# Reading a minibinder interface on a Corynebacterium peptidase

The surface covered here belongs to a Corynebacterium peptidase. It takes in the end of one helix, the loop that follows, neighbouring loops and both ends of the chain. The binder, a 67-residue miniprotein, meets it with helices 1 and 2.

Target sequence: MADKVLIITGDGGETLEVLYPYERMREAGYEPVVAALHTDRKIQLVVHDFSDDFDTYTEKLGHTWPADIAIKDVNVGDYAGLIIPGGRAPEYLRLDKDVLRVVREFNEAGKPIAATCHGPMILAQAGILEGRSCAGFGMISPDVTGAGATYEDGDSVVSDNLVTARAWNDNGPWMGAFLKLLG

Starting binder: QPFTARDERHLERAFRRAPRKAGSEEEFRRAAARILRAWGRKDPEFLAFFRRLFRRYLAELRRRLAQ

Predicted complex (target, then binder):
Amino acid sequence: MADKVLIITGDGGETLEVLYPYERMREAGYEPVVAALHTDRKIQLVVHDFSDDFDTYTEKLGHTWPADIAIKDVNVGDYAGLIIPGGRAPEYLRLDKDVLRVVREFNEAGKPIAATCHGPMILAQAGILEGRSCAGFGMISPDVTGAGATYEDGDSVVSDNLVTARAWNDNGPWMGAFLKLLG
Amino acid sequence: QPFTARDERHLERAFRRAPRKAGSEEEFRRAAARILRAWGRKDPEFLAFFRRLFRRYLAELRRRLAQ
Repeated sequence: MADKVLIITGDGGETLEVLYPYERMREAGYEPVVAALHTDRKIQLVVHDFSDDFDTYTEKLGHTWPADIAIKDVNVGDYAGLIIPGGRAPEYLRLDKDVLRVVREFNEAGKPIAATCHGPMILAQAGILEGRSCAGFGMISPDVTGAGATYEDGDSVVSDNLVTARAWNDNGPWMGAFLKLLG
Repeated sequence: QPFTARDERHLERAFRRAPRKAGSEEEFRRAAARILRAWGRKDPEFLAFFRRLFRRYLAELRRRLAQ
């Protein structure tokens, strides 16, 4: 029976940041499980690109993808680790009490947590960043520092059980470091 | 559900984060209780390893507080 890894996302999750970790975990012999607020319909993912001609990221519709479990039904004991992709989904997921409970419980258990892009906004709201190093999408650095962390501009910033990255262009180093933490 | 070497590393990481850094025995016991709840296991292998970590880090805390 393959060890499971939980991916928390939803409508507006970034396509590369959800699906690269999904397939990378399968390649490594884990079973990825996608958790979202709703399981009665597919998640609508998005594609974010960066351009010198635009003050922030651009957004297009990406793939749709099934959710395997509702976040409220997640039992942390069933999973070896947690992955929190970015996109727009963290904007609303950070307000959900079951999302925050799950993140806190993974951290309490000492289990690996990976977050990228806007995903660290959820970590900030969960209150687990005090005294830690943390990366993320550059424009959310005030959320990171406001939660008591040191913001680091890096592609795989490791702080004990946590590894963070800036965006999908960091996916390789980010998942490589997460796999080392999973052991 | 086996309790593996990977589980041992994760559980020890949990103890290094909060119970080891506790400033009192009460704080230590609360942190350890949170870990136990988060893992949600009662199998003998898990409990035996949890108790070994508990005893080790509690002894370490008591030495720290005595200084």

All structures are computed rather than measured, as is every verdict on whether binding rises, falls or holds. Each swap is made in the binder, and each mutant is compared with the parent sequence, meaning the best design so far.

## The face of helix 2

Q: Does Trp39Asp make the binder–target association less stable?

A: Yes, the predicted association is less stable. Trp39 lies against target Ala109 and Lys111 and hydrogen-bonds to the Ala109 backbone. Aspartate instead forms a salt bridge with Lys111 and a backbone hydrogen bond with target Gly77, while binder Arg6, His10 and Ala38 also lose contacts. The new charge pair apparently cannot replace the large ring.

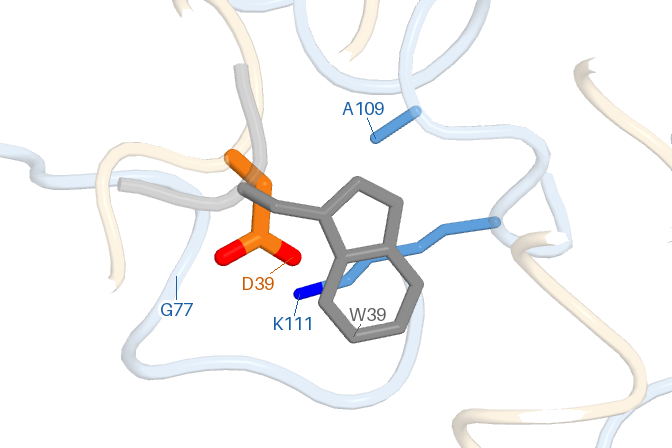
Trp39Asp beside target Gly77, Ala109 and Lys111, with the old side chain gray, the new one orange and target residues blue. Here and below, any dashes link polar atoms that lie close in one sampled model; the description keeps to bonds found in a majority of the models.

Q: Does Ala38Gly weaken binding?

A: Yes, predicted binding is far weaker. Ala38 nestles against target Glu105, Glu108 and Ala109, whereas the mutant cannot be placed reliably on the target. Glycine removes the methyl group and tends to loosen helices; either could matter.

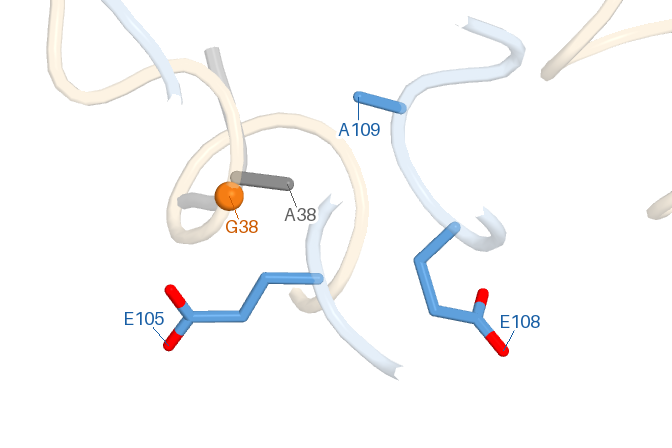
Ala38Gly with target Glu105, Glu108 and Ala109.

## Helix 1 and the target's chain ends

Q: Does Arg6Glu sacrifice binding strength?

A: Yes, predicted strength drops. Arg6 forms a salt bridge with target Asp3, and both touches and hydrogen-bonds to Tyr30 and Leu182, the latter through its backbone. Glutamate only rests against target Gly183. A shorter, negative side chain probably suits this acidic, oxygen-rich corner poorly.

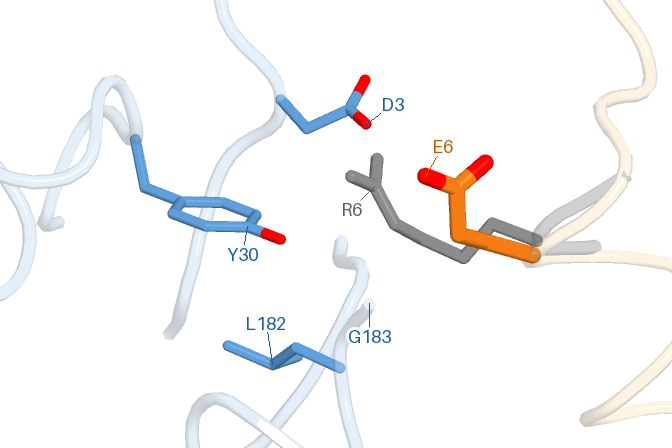
Arg6Glu with target Asp3, Tyr30, Leu182 and Gly183.

Q: If a mutant with Arg6Gln, His10Glu and Ala14Leu were built, would it outbind the parent sequence?

A: Probably not; it is predicted to fall far short. No dependable bound arrangement emerges. The swaps alter Arg6's network, His10's contact with target Lys111, Pro112 and Leu182, and Ala14's fit against target Ala109, so none can be blamed alone.

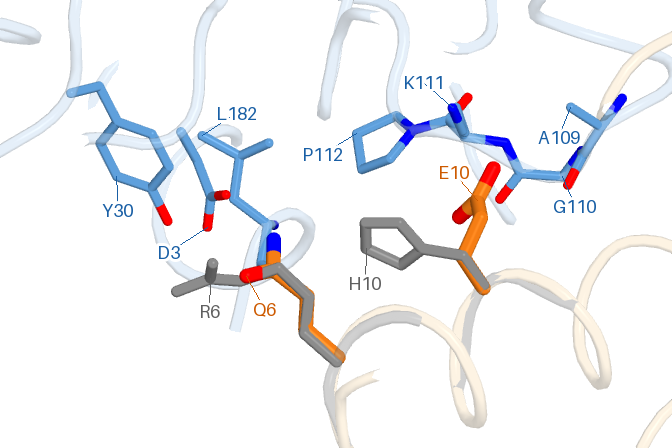
His10Glu and Arg6Gln, laid onto the earlier design's pose, near target Asp3, Tyr30, Lys111, Pro112 and Leu182.

Q: Does His10Ser destabilize the complex?

A: No, the modelled complex is far more stable. Serine gives up histidine's contacts with target Pro112 and Leu182, keeping only Lys111. However, binder Gln1, Arg9 and Arg17 gain hydrogen bonds to the target backbone at Gly77, Leu182 and Asn107, respectively. A smaller residue may let the binder settle better. This mutant becomes the parent sequence.

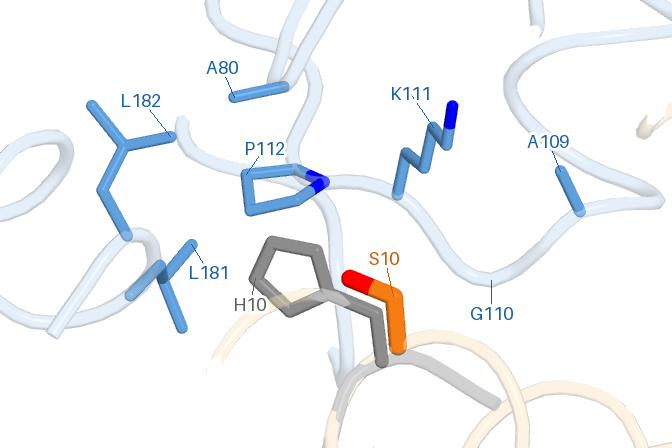
His10Ser with target Lys111, Pro112 and Leu182.

## The flanks and loops

Q: Do Arg13Lys, Arg34Lys and Gly40Asn together weaken binding?

A: Yes, greatly, by prediction. In helix 1, Arg13 hydrogen-bonds to the target's Gly110 backbone and lies along Asp160 and Asn161; lysine only grazes them. In helix 2, Lys34 still touches target Glu108 but lacks arginine's salt bridge. Asn40, in a loop, adds a hydrogen bond to target Asn75. Keeping the charges is not enough here, though the swaps' effects cannot be separated.

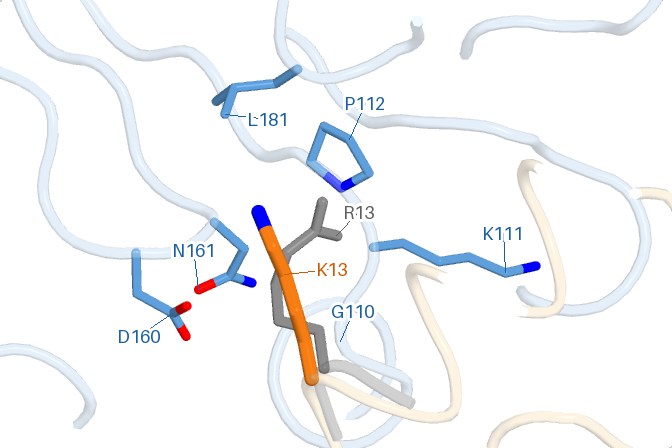
Arg13Lys with target Gly110, Asp160 and Asn161.

Q: Does Pro2Arg cost binding strength?

A: No, predicted strength improves. Neither residue makes lasting target contact from the binder's N-terminal loop. Farther away, binder Arg17 gains a hydrogen bond to target Asn107, but the contacts do not show how the swap brings this about. Arg2 is carried forward.

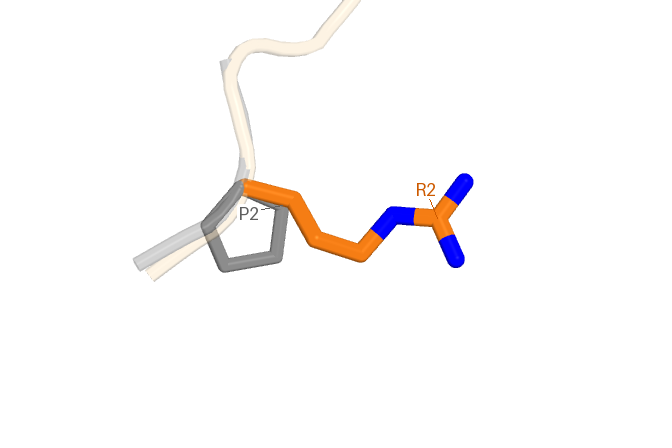
Pro2Arg, with no target residue close enough to draw.

Q: Would a mutant with Arg9Leu, Phe28Leu and Arg55Glu beat the parent sequence at binding?

A: Most likely, yes; it is predicted to bind better. Leu9 loses arginine's hydrogen bond to the target's Leu182 backbone and merely brushes Leu182 and Gly183. Positions 28 and 55, in helices 2 and 3, have no steady target contact before or after. Binder Arg13 gains a hydrogen bond to the target's Leu181 backbone. No single swap can be credited, and all three are kept.

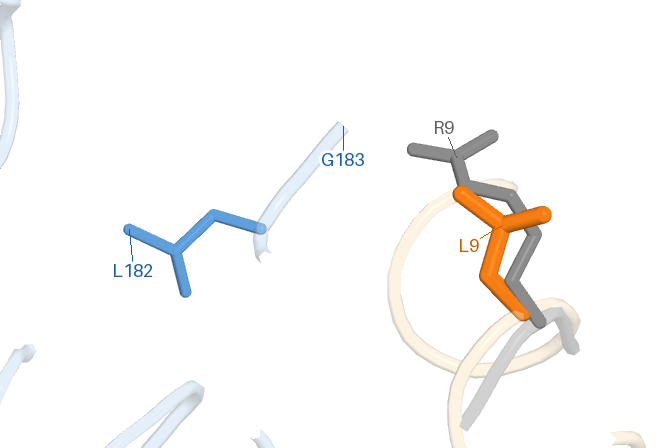
Arg9Leu with target Leu182 and Gly183.

Q: Does Arg6Tyr make the association less stable?

A: Yes, far less stable in the model. Tyrosine touches target Asp3, Leu182 and Gly183 but loses arginine's salt bridge and hydrogen bonds. Binder Arg2 now pairs with Asp3 and bonds to the target's Met1 backbone, without making up the loss. As with glutamate, the likely problem is the missing positive, hydrogen-bonding tip at position 6.

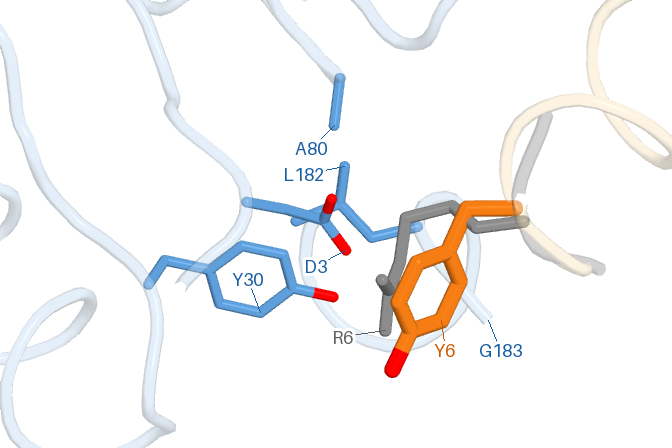
Arg6Tyr with target Asp3, Tyr30, Leu182 and Gly183.

Q: Does Arg41His weaken binding?

A: Yes, it is predicted to. From the loop after helix 2, Arg41 rests on target Gly77, which histidine scarcely reaches. Arginine's length may be what maintains this contact.

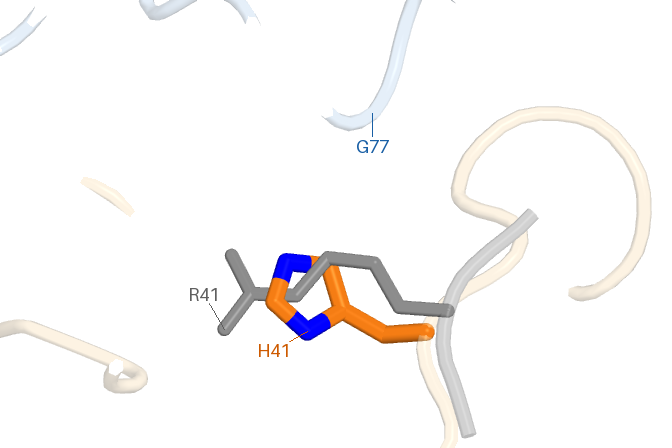
Arg41His with target Gly77.

Q: Do Gln1His, Arg34Phe and Arg41Lys together sacrifice binding strength?

A: Yes, predicted strength falls sharply. His1 loses glutamine's hydrogen bond to the target's Gly77 backbone. Phe34 cannot form the salt bridge with target Glu108 and hardly touches it, and Lys41 only skims Gly77. With all these contacts fading together, each swap's share is unknown.

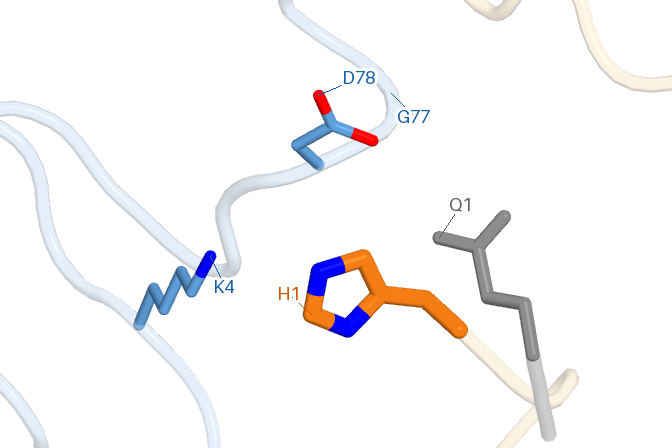
Gln1His with target Lys4, Gly77 and Asp78.

## Around the central patch

Q: If the Leu9Met mutant were built, would it bind better than the parent sequence?

A: Probably not; they are predicted to be about even. Methionine settles against target Gly183, which leucine only brushes. This edge position seems to tolerate either hydrophobic side chain, and Leu9 stays.

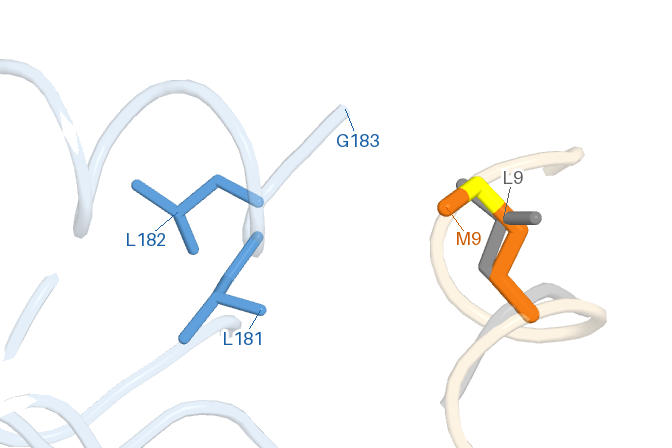
Leu9Met with target Leu181, Leu182 and Gly183.

Q: Does Ser10Phe make the complex less stable?

A: Yes, computed stability drops steeply. Serine touches only target Lys111, while phenylalanine adds Ala80, Pro112 and Leu182. Yet binder Arg13 loses its hydrogen bond to the target's Leu181 backbone. Like histidine, the ring may prop helix 1 away from its best position, so touching more residues need not help.

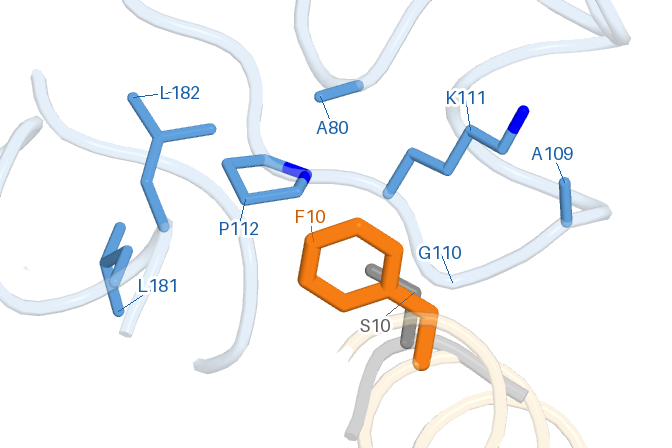
Ser10Phe with target Ala80, Lys111, Pro112 and Leu182.

Q: Does Ala14His weaken binding?

A: Yes, predicted binding is much weaker. Ala14 sits directly against target Ala109, and with histidine no trustworthy complex is found. The space probably cannot take a large side chain, which would also fit the earlier mutant containing Leu14.

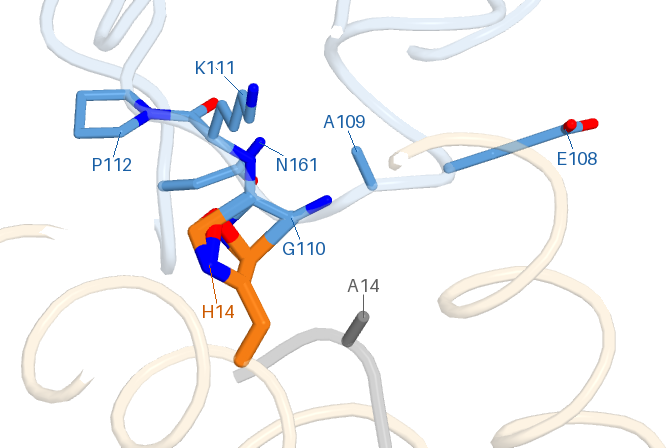
Ala14His with target Glu108, Ala109 and Gly110.

Q: Does Ala38Thr give up binding strength?

A: Yes, some predicted strength is lost. Threonine keeps alanine's contact with target Glu105 but not with Glu108 or Ala109. Target Asp160 gains a salt bridge from binder Arg16 but loses contact with Arg13. Since glycine also does worse, this site appears sized for a methyl group.

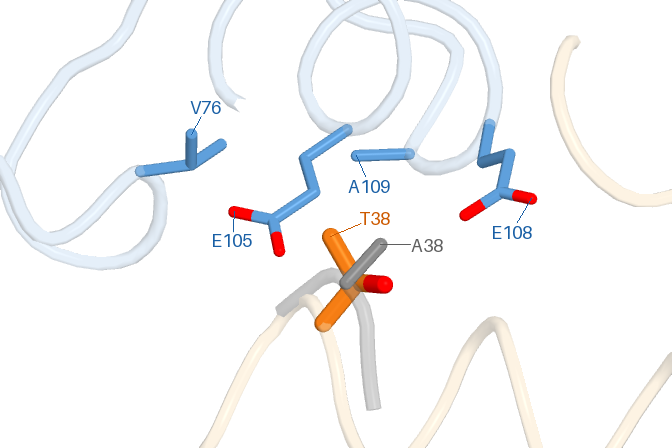
Ala38Thr with target Glu105, Glu108 and Ala109.

## What this surface asks of a binder

The best design carries Pro2Arg, Arg9Leu, His10Ser, Phe28Leu and Arg55Glu. Its interface is modelled with confidence, and it is predicted to bind far better than the starting design.

Final binder: QRFTARDELSLERAFRRAPRKAGSEEELRRAAARILRAWGRKDPEFLAFFRRLFERYLAELRRRLAQ

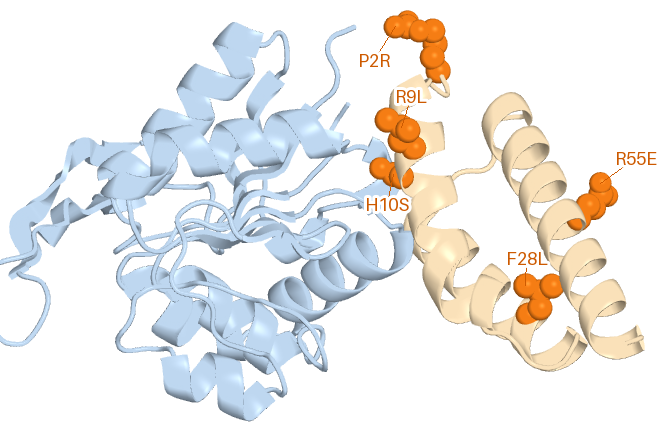
The whole final complex, target pale blue and binder pale orange, with side chains that differ from the start as orange spheres.

The predictions favor a close fit around target Ala109 and Lys111: serine at binder position 10, alanine at 14 and 38, and tryptophan at 39. Around this centre they favor arginines, with Arg6 reaching target Asp3, Tyr30 and Leu182, and Arg41 resting on Gly77.

Binder Arg13 and Arg17 engage the target's Asp160–Asn161 loop, Arg34 pairs with Glu108, and Gln1 bonds to Gly77. Their individual importance is less certain, since Arg17 is never swapped and the others change only in groups. Arg2 is favored without a steady contact, and position 9 accepts leucine or methionine.

The predictions argue against rings at binder positions 10 and 14, glycine or threonine at 38, aspartate at 39, histidine at 41, and trading away the arginine at 6.